# Side-chain chemistry at a minibinder interface with DinB

The chosen site on the damage-inducible protein DinB from *Spirosoma* mixes aromatic and aliphatic side chains with charged groups and loop backbone. A binder must cover the nonpolar surface while compensating any polar groups it strips of water. This problem was explored by mutating a 93-residue minibinder, with each trial built on and compared with the running best. All structures and binding effects came from computation rather than experiment.

Target sequence: MKDHLIQLLDYELWANQRIIESLDTLNSPPARAIAVMGHILSAQHVWFGRVMHATTFVTIWEDIPVSWMIETAERQHRQIVSHVHALNDSELFELVEYVNTKDMRYKSSLLDILTHLSHHAAYHRGQVVQLIRPMLNEAPVTDFIVFTRENQRVK

Starting binder: MSEVEELLIHSQLKALGGSLSQEEIDEIVREADELDDDLKGLEKMVEKMIENGKHDPEAKKILEELKEAARRGDKEAFKETLKRFLRKFFGKK

Modelled complex:
């Protein structure tokens, strides 16, 4: 279970890098595309903080310049993978308590939180691609199954 | 977004899980001091950080000290408090 969760986190970095690289090729990327990609990264930052029991001080809709996005994605990935790698399998089911921006209290398993982040990012990556695809020679491919094939070619 | 806001947001994004070295912390404090001579931009940013981190009472206490130093224009108190805040919440263990 833990190994698959780490694979999913590796996928998230891989997928985000492809989108950010596409954004970085544009002279004037749409402001909405930048904002949505910033939301992916800042929401990830806030949720990873909750999982790691580290207080965060940014919003989930933080303005993140494109030039920061690769470093941000890579540093967040490094921290969460290190954290998850240190856990045993039973700790993946432990409940994380958190409060949202409306002061509503919730608890969710660590496994559900990280699974949510993958679904959340996939939804928003689709929005970013829709906004920038008309400006690209070729759209980035971010399918999970394509990521898994990079190490699994059949002769 | 002002230059000082960019510095502090970027530093927070880099620091997830307490990953800043002492050298990185000292550089952030030096750059913040250089960018905002009257501390008004820094006070506004500290107010945002208080709201975003309000559920951590230790963070709220240090950030209120930081806000007060900024409000009265005490650059030395601000720098020392900012170092303490960054070390506590973003510094390597």

## Around the target's F57, D103 and E62

The first trial, L63Q, changed a leucine in the binder's fourth helix that lay against the target's F57. Predicted affinity decreased sharply, and no reliable binding mode emerged. A polar amide was probably a poor neighbour for the phenyl ring.

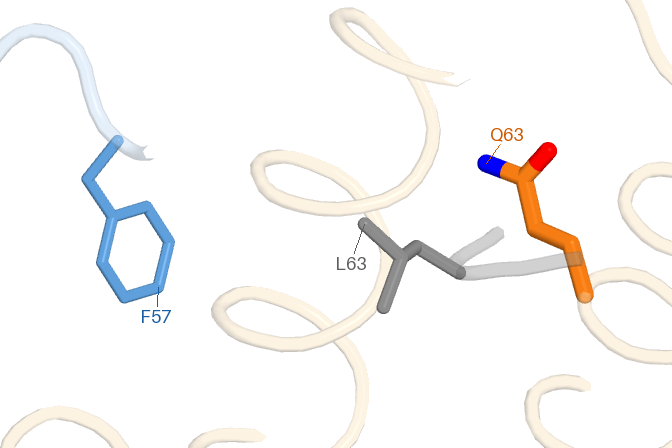
L63Q near the target's F57, with the old side chain gray, the new one orange and target residues blue. Dashes in these pictures mark polar contacts in a single prediction; the text follows the consensus of the predictions, so the two can differ.

K54E reversed the charge of a binder loop residue that formed a salt bridge with the target's D103. The result was a large predicted loss, with no dependable placement of the binder. Attraction had presumably become repulsion between carboxylates.

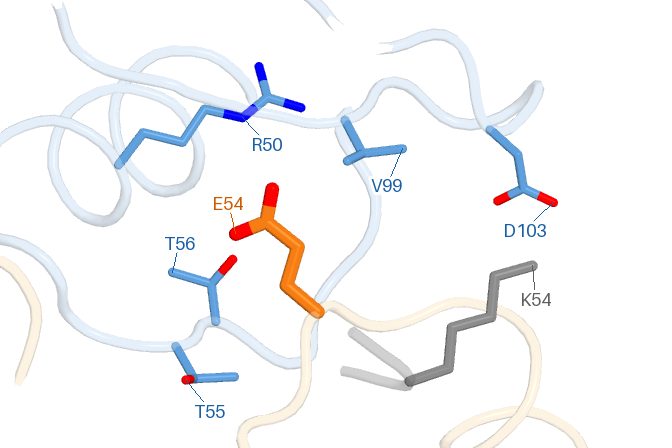
K54E laid onto the earlier pose, near the target's T55, V99 and D103.

I9L and G53A came together. The binder's I9, in the first helix, rested on the target's E62, while G53, in the third, only grazed T55, T56 and F57. The modelled interface improved greatly, and both mutations entered the running best. L9 kept E62 and also reached W68, and A53 settled against F57. Each plausibly added nonpolar contact with an aromatic ring, but their contributions were not separated.

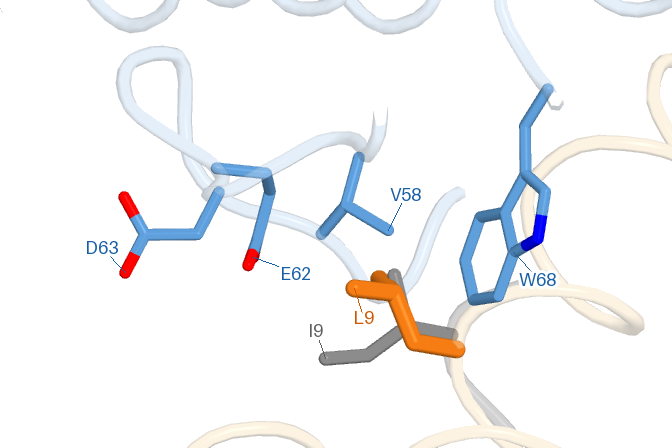
I9L beside the target's V58, E62, D63 and W68.

## The binder's loops and neighbouring helices

L16E altered the binder loop leucine that nestled among the target's H45, F48, M52 and Q76. It was expected to reduce affinity severely. The complex could not be modelled with confidence, perhaps because burying a charge in this partly hydrophobic pocket was too costly.

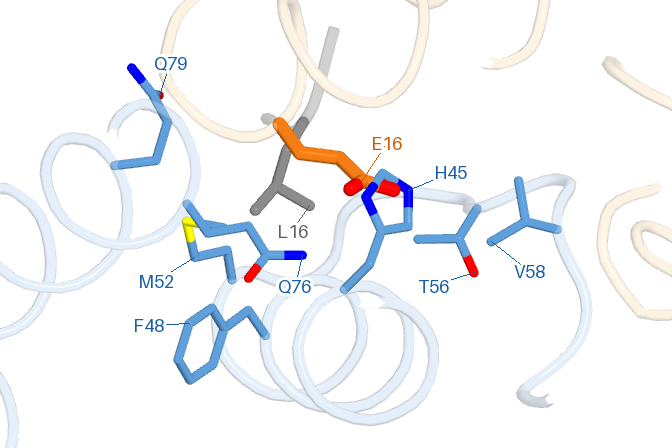
L16E laid onto the earlier pose, among the target's H45, F48, M52 and Q76.

D56G removed a binder loop side chain that touched and hydrogen-bonded to the target's T55. The modelled interface deteriorated badly, leaving the binder's position uncertain. Glycine offered no side-chain hydrogen bond and may also have loosened the loop.

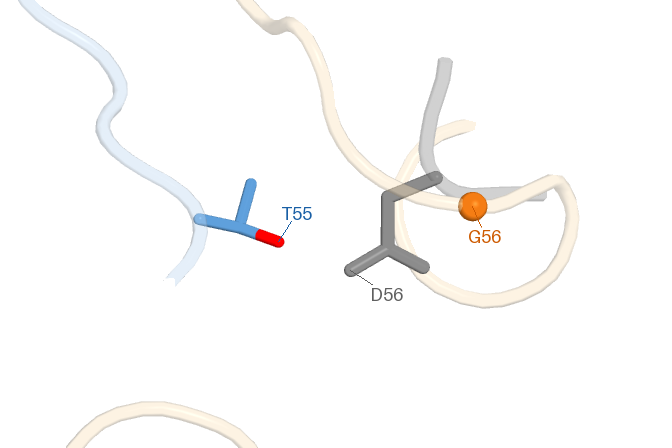
D56G laid onto the earlier pose, beside the target's T55.

N52Y replaced an asparagine in the binder's third helix that lay on the target's F57 and hydrogen-bonded to its backbone. Predicted affinity fell steeply. The tyrosine spread over F57, V58 and T59 but lacked the hydrogen bond, suggesting that broader coverage could not replace a well-placed amide.

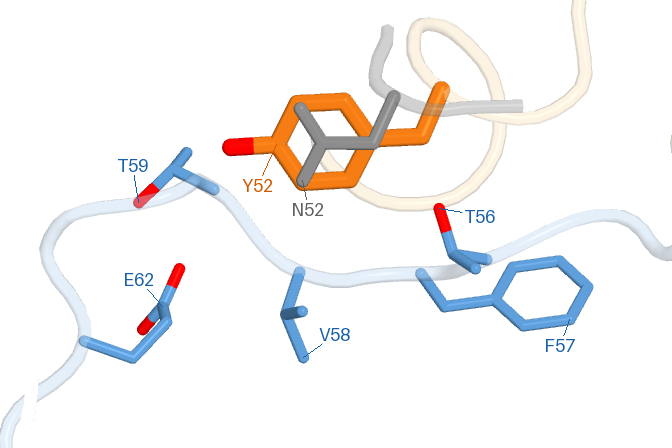
N52Y with the target's F57, V58 and T59.

L16D returned to the binder leucine held by the target's H45, F48, M52 and Q76, and brought a large predicted loss. The aspartate hydrogen-bonded to H45, and its backbone to Q79, but the leucine's packing disappeared. So did the binder's S19 contact with Q79 and its E24 salt bridge with R75. The new polar bonds apparently could not make up for a poorly filled pocket.

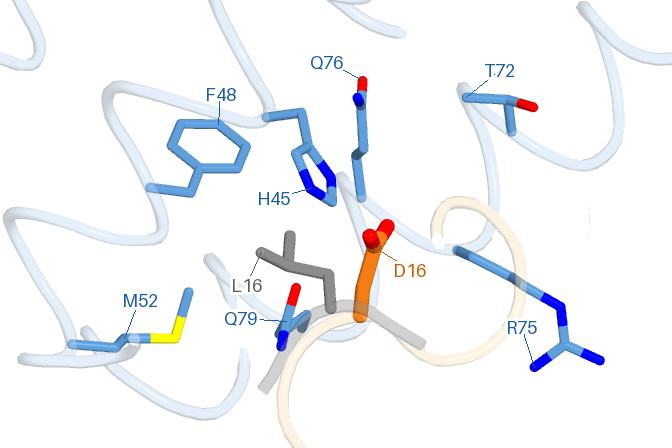
L16D among the target's H45, F48, M52 and Q79.

L13V shortened a residue in the binder's first helix that contacted the target's I64 and W68. This was expected to hurt considerably. Valine kept W68 but exchanged I64 for W61 and T72. Nearby, the binder's L9 moved from E62 to V58, L16 gained G49, and K14 lost E71. The shorter, β-branched side chain may have seated the helix less favorably.

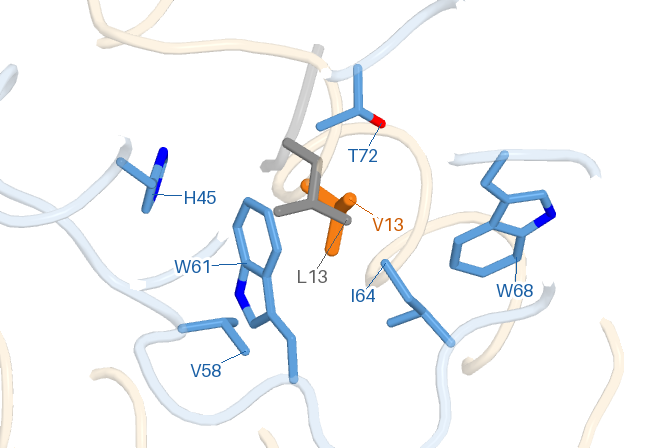
L13V with the target's W61, I64, W68 and T72.

A59Y enlarged an alanine in the binder's fourth helix that sat against the target's F57. Predicted affinity decreased greatly, and no convincing complex formed. There was probably too little room for another ring.

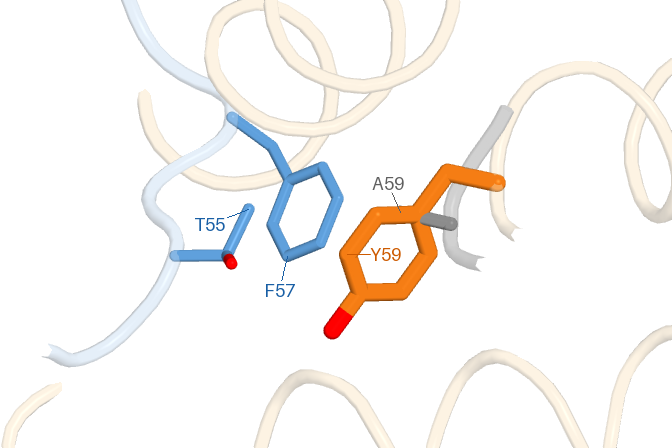
A59Y laid onto the earlier pose, next to the target's T55 and F57.

## The V58 loop, the F48 pocket and the binder's scaffold

Q12H was paired with N52Q. The binder's Q12, in the first helix, touched the target's V58, while N52 hydrogen-bonded to the F57 backbone. The modelled interface deteriorated severely, with no trustworthy pose. The longer amide at 52 may have missed the backbone, although the histidine could equally have been responsible.

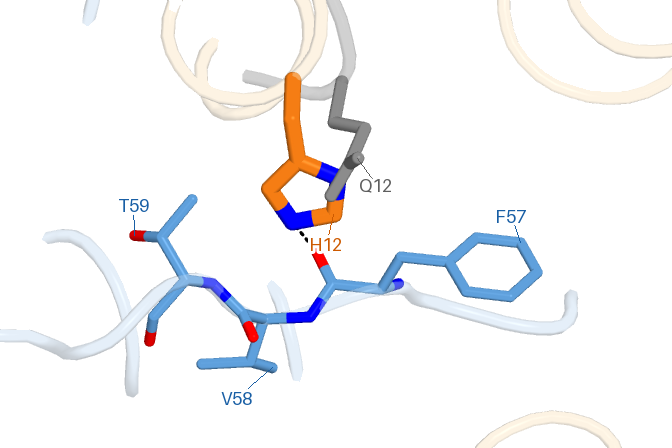
Q12H near the target's F57, V58 and T59.

L86A trimmed a leucine in the binder's fifth helix that had no persistent contact with the target. It was expected to enhance affinity and was carried forward. The alanine likewise made no lasting contact, and the backbone of the binder's K14 lost a hydrogen bond to the target's R75. These contacts did not explain the predicted gain.

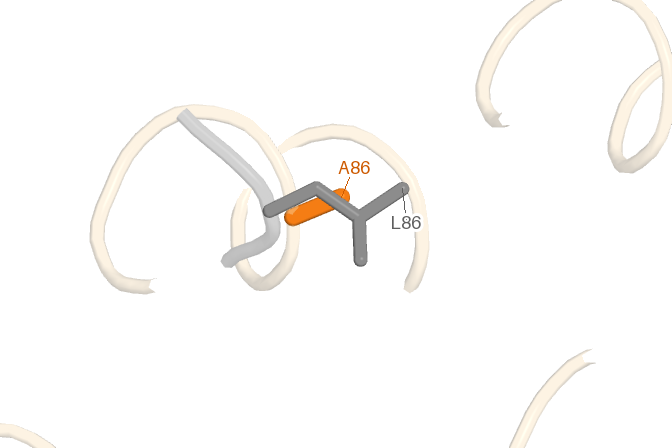
L86A, with no target residue close enough to be drawn.

L16M put a flexible, nonpolar side chain where the binder's leucine met the target's H45, F48, M52 and Q76. Predicted affinity dropped markedly. Methionine lost M52 and reached R75 and Q79 instead. The binder's Q12 gained contacts with T56 and the F57 backbone, but L9 traded E62 for V58, H10 lost its hydrogen bond to E71, and S19 left Q79. Together with the acidic variants, this suggested that the pocket selected for leucine's shape as well as its hydrophobicity.

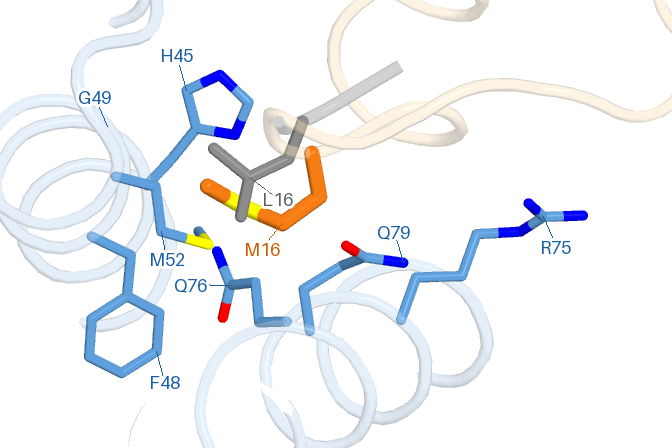
L16M among the target's H45, F48, M52, R75 and Q79.

G17M and N52T were tested jointly. The binder's loop residue G17 only brushed the target's M52 and A54, while N52 now hydrogen-bonded to the backbone of F57 and V58 and touched F57 and T59. A large predicted loss followed. M17 lay against M52 and A54, and the binder's L16 and S19 made new contacts with Q79. However, T52 kept only its packing on F57, and the binder's M49 lost that ring. The missing backbone bonds were a plausible cause, as with tyrosine, but neither mutation was isolated.

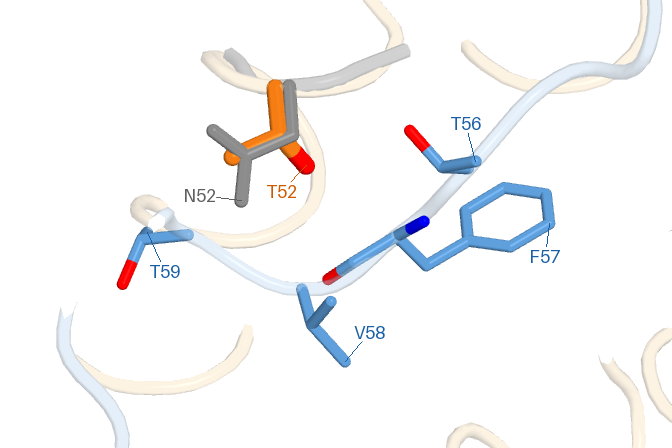
N52T beside the target's T56, F57, V58 and T59.

Q12E placed a charge on the binder glutamine that rested on the target's F57 and V58. It was expected to reduce affinity substantially. The glutamate nevertheless hydrogen-bonded to H45 and to the backbone of F57 and V58, and touched T56. The binder's L9 gained I60 and N52 bonded to T59, while the L9 contact with E62, the H10 bond to E71 and the D56 packing on T55 vanished. Desolvating the carboxylate and disturbing its neighbours may have outweighed the new bonds.

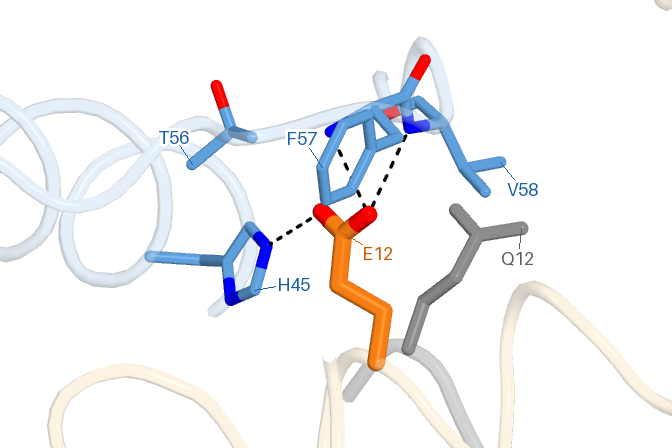
Q12E with the target's H45, T56, F57 and V58.

K44R and R87E changed residues in the binder's third and fifth helices, neither in sustained contact with the target. Predicted affinity was essentially unchanged, and the pair was not retained. The new side chains also made no lasting target contact, which probably explained the tolerance.

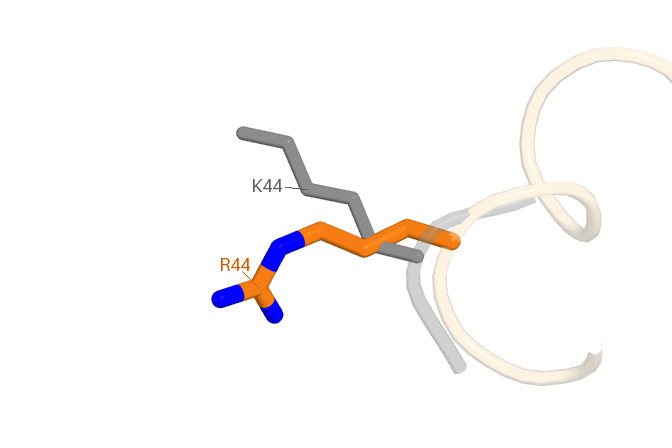
K44R, with no target residue near enough to be shown.

## What the target asks of a binder

The best design carried I9L, G53A and L86A. Its interface was modelled with confidence and represented a large predicted gain over the start.

Final binder: MSEVEELLLHSQLKALGGSLSQEEIDEIVREADELDDDLKGLEKMVEKMIENAKHDPEAKKILEELKEAARRGDKEAFKETLKRFARKFFGKK

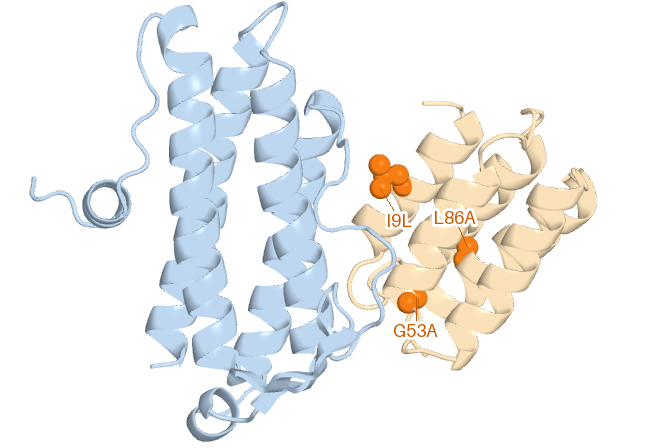
The final complex, with the target pale blue, the binder pale orange and side chains that differ from the start as orange spheres.

The predictions favored a close, nonpolar enclosure for the target's F57, formed by the binder's M49, A53, A59, L63, F85 and F89, with a small residue at 59 and a hydrophobic one at 63. They also favored leucines at binder positions 9 and 13 against W68, and at 16 in the pocket around F48. The support for L9 and A53 was joint, and the preference for alanine at 86 remained unexplained.

Among polar binder residues, the models preferred N52 for the F57 and V58 backbone, a positive K54 opposite D103, D56 beside T55, and neutral glutamine at 12. They argued against acids at 12, 16 or 54, bulky rings at 52 or 59, glycine at 56, and even conservative changes to the leucines at 13 and 16. New hydrogen bonds brought no predicted gain when they came at the expense of the existing fit.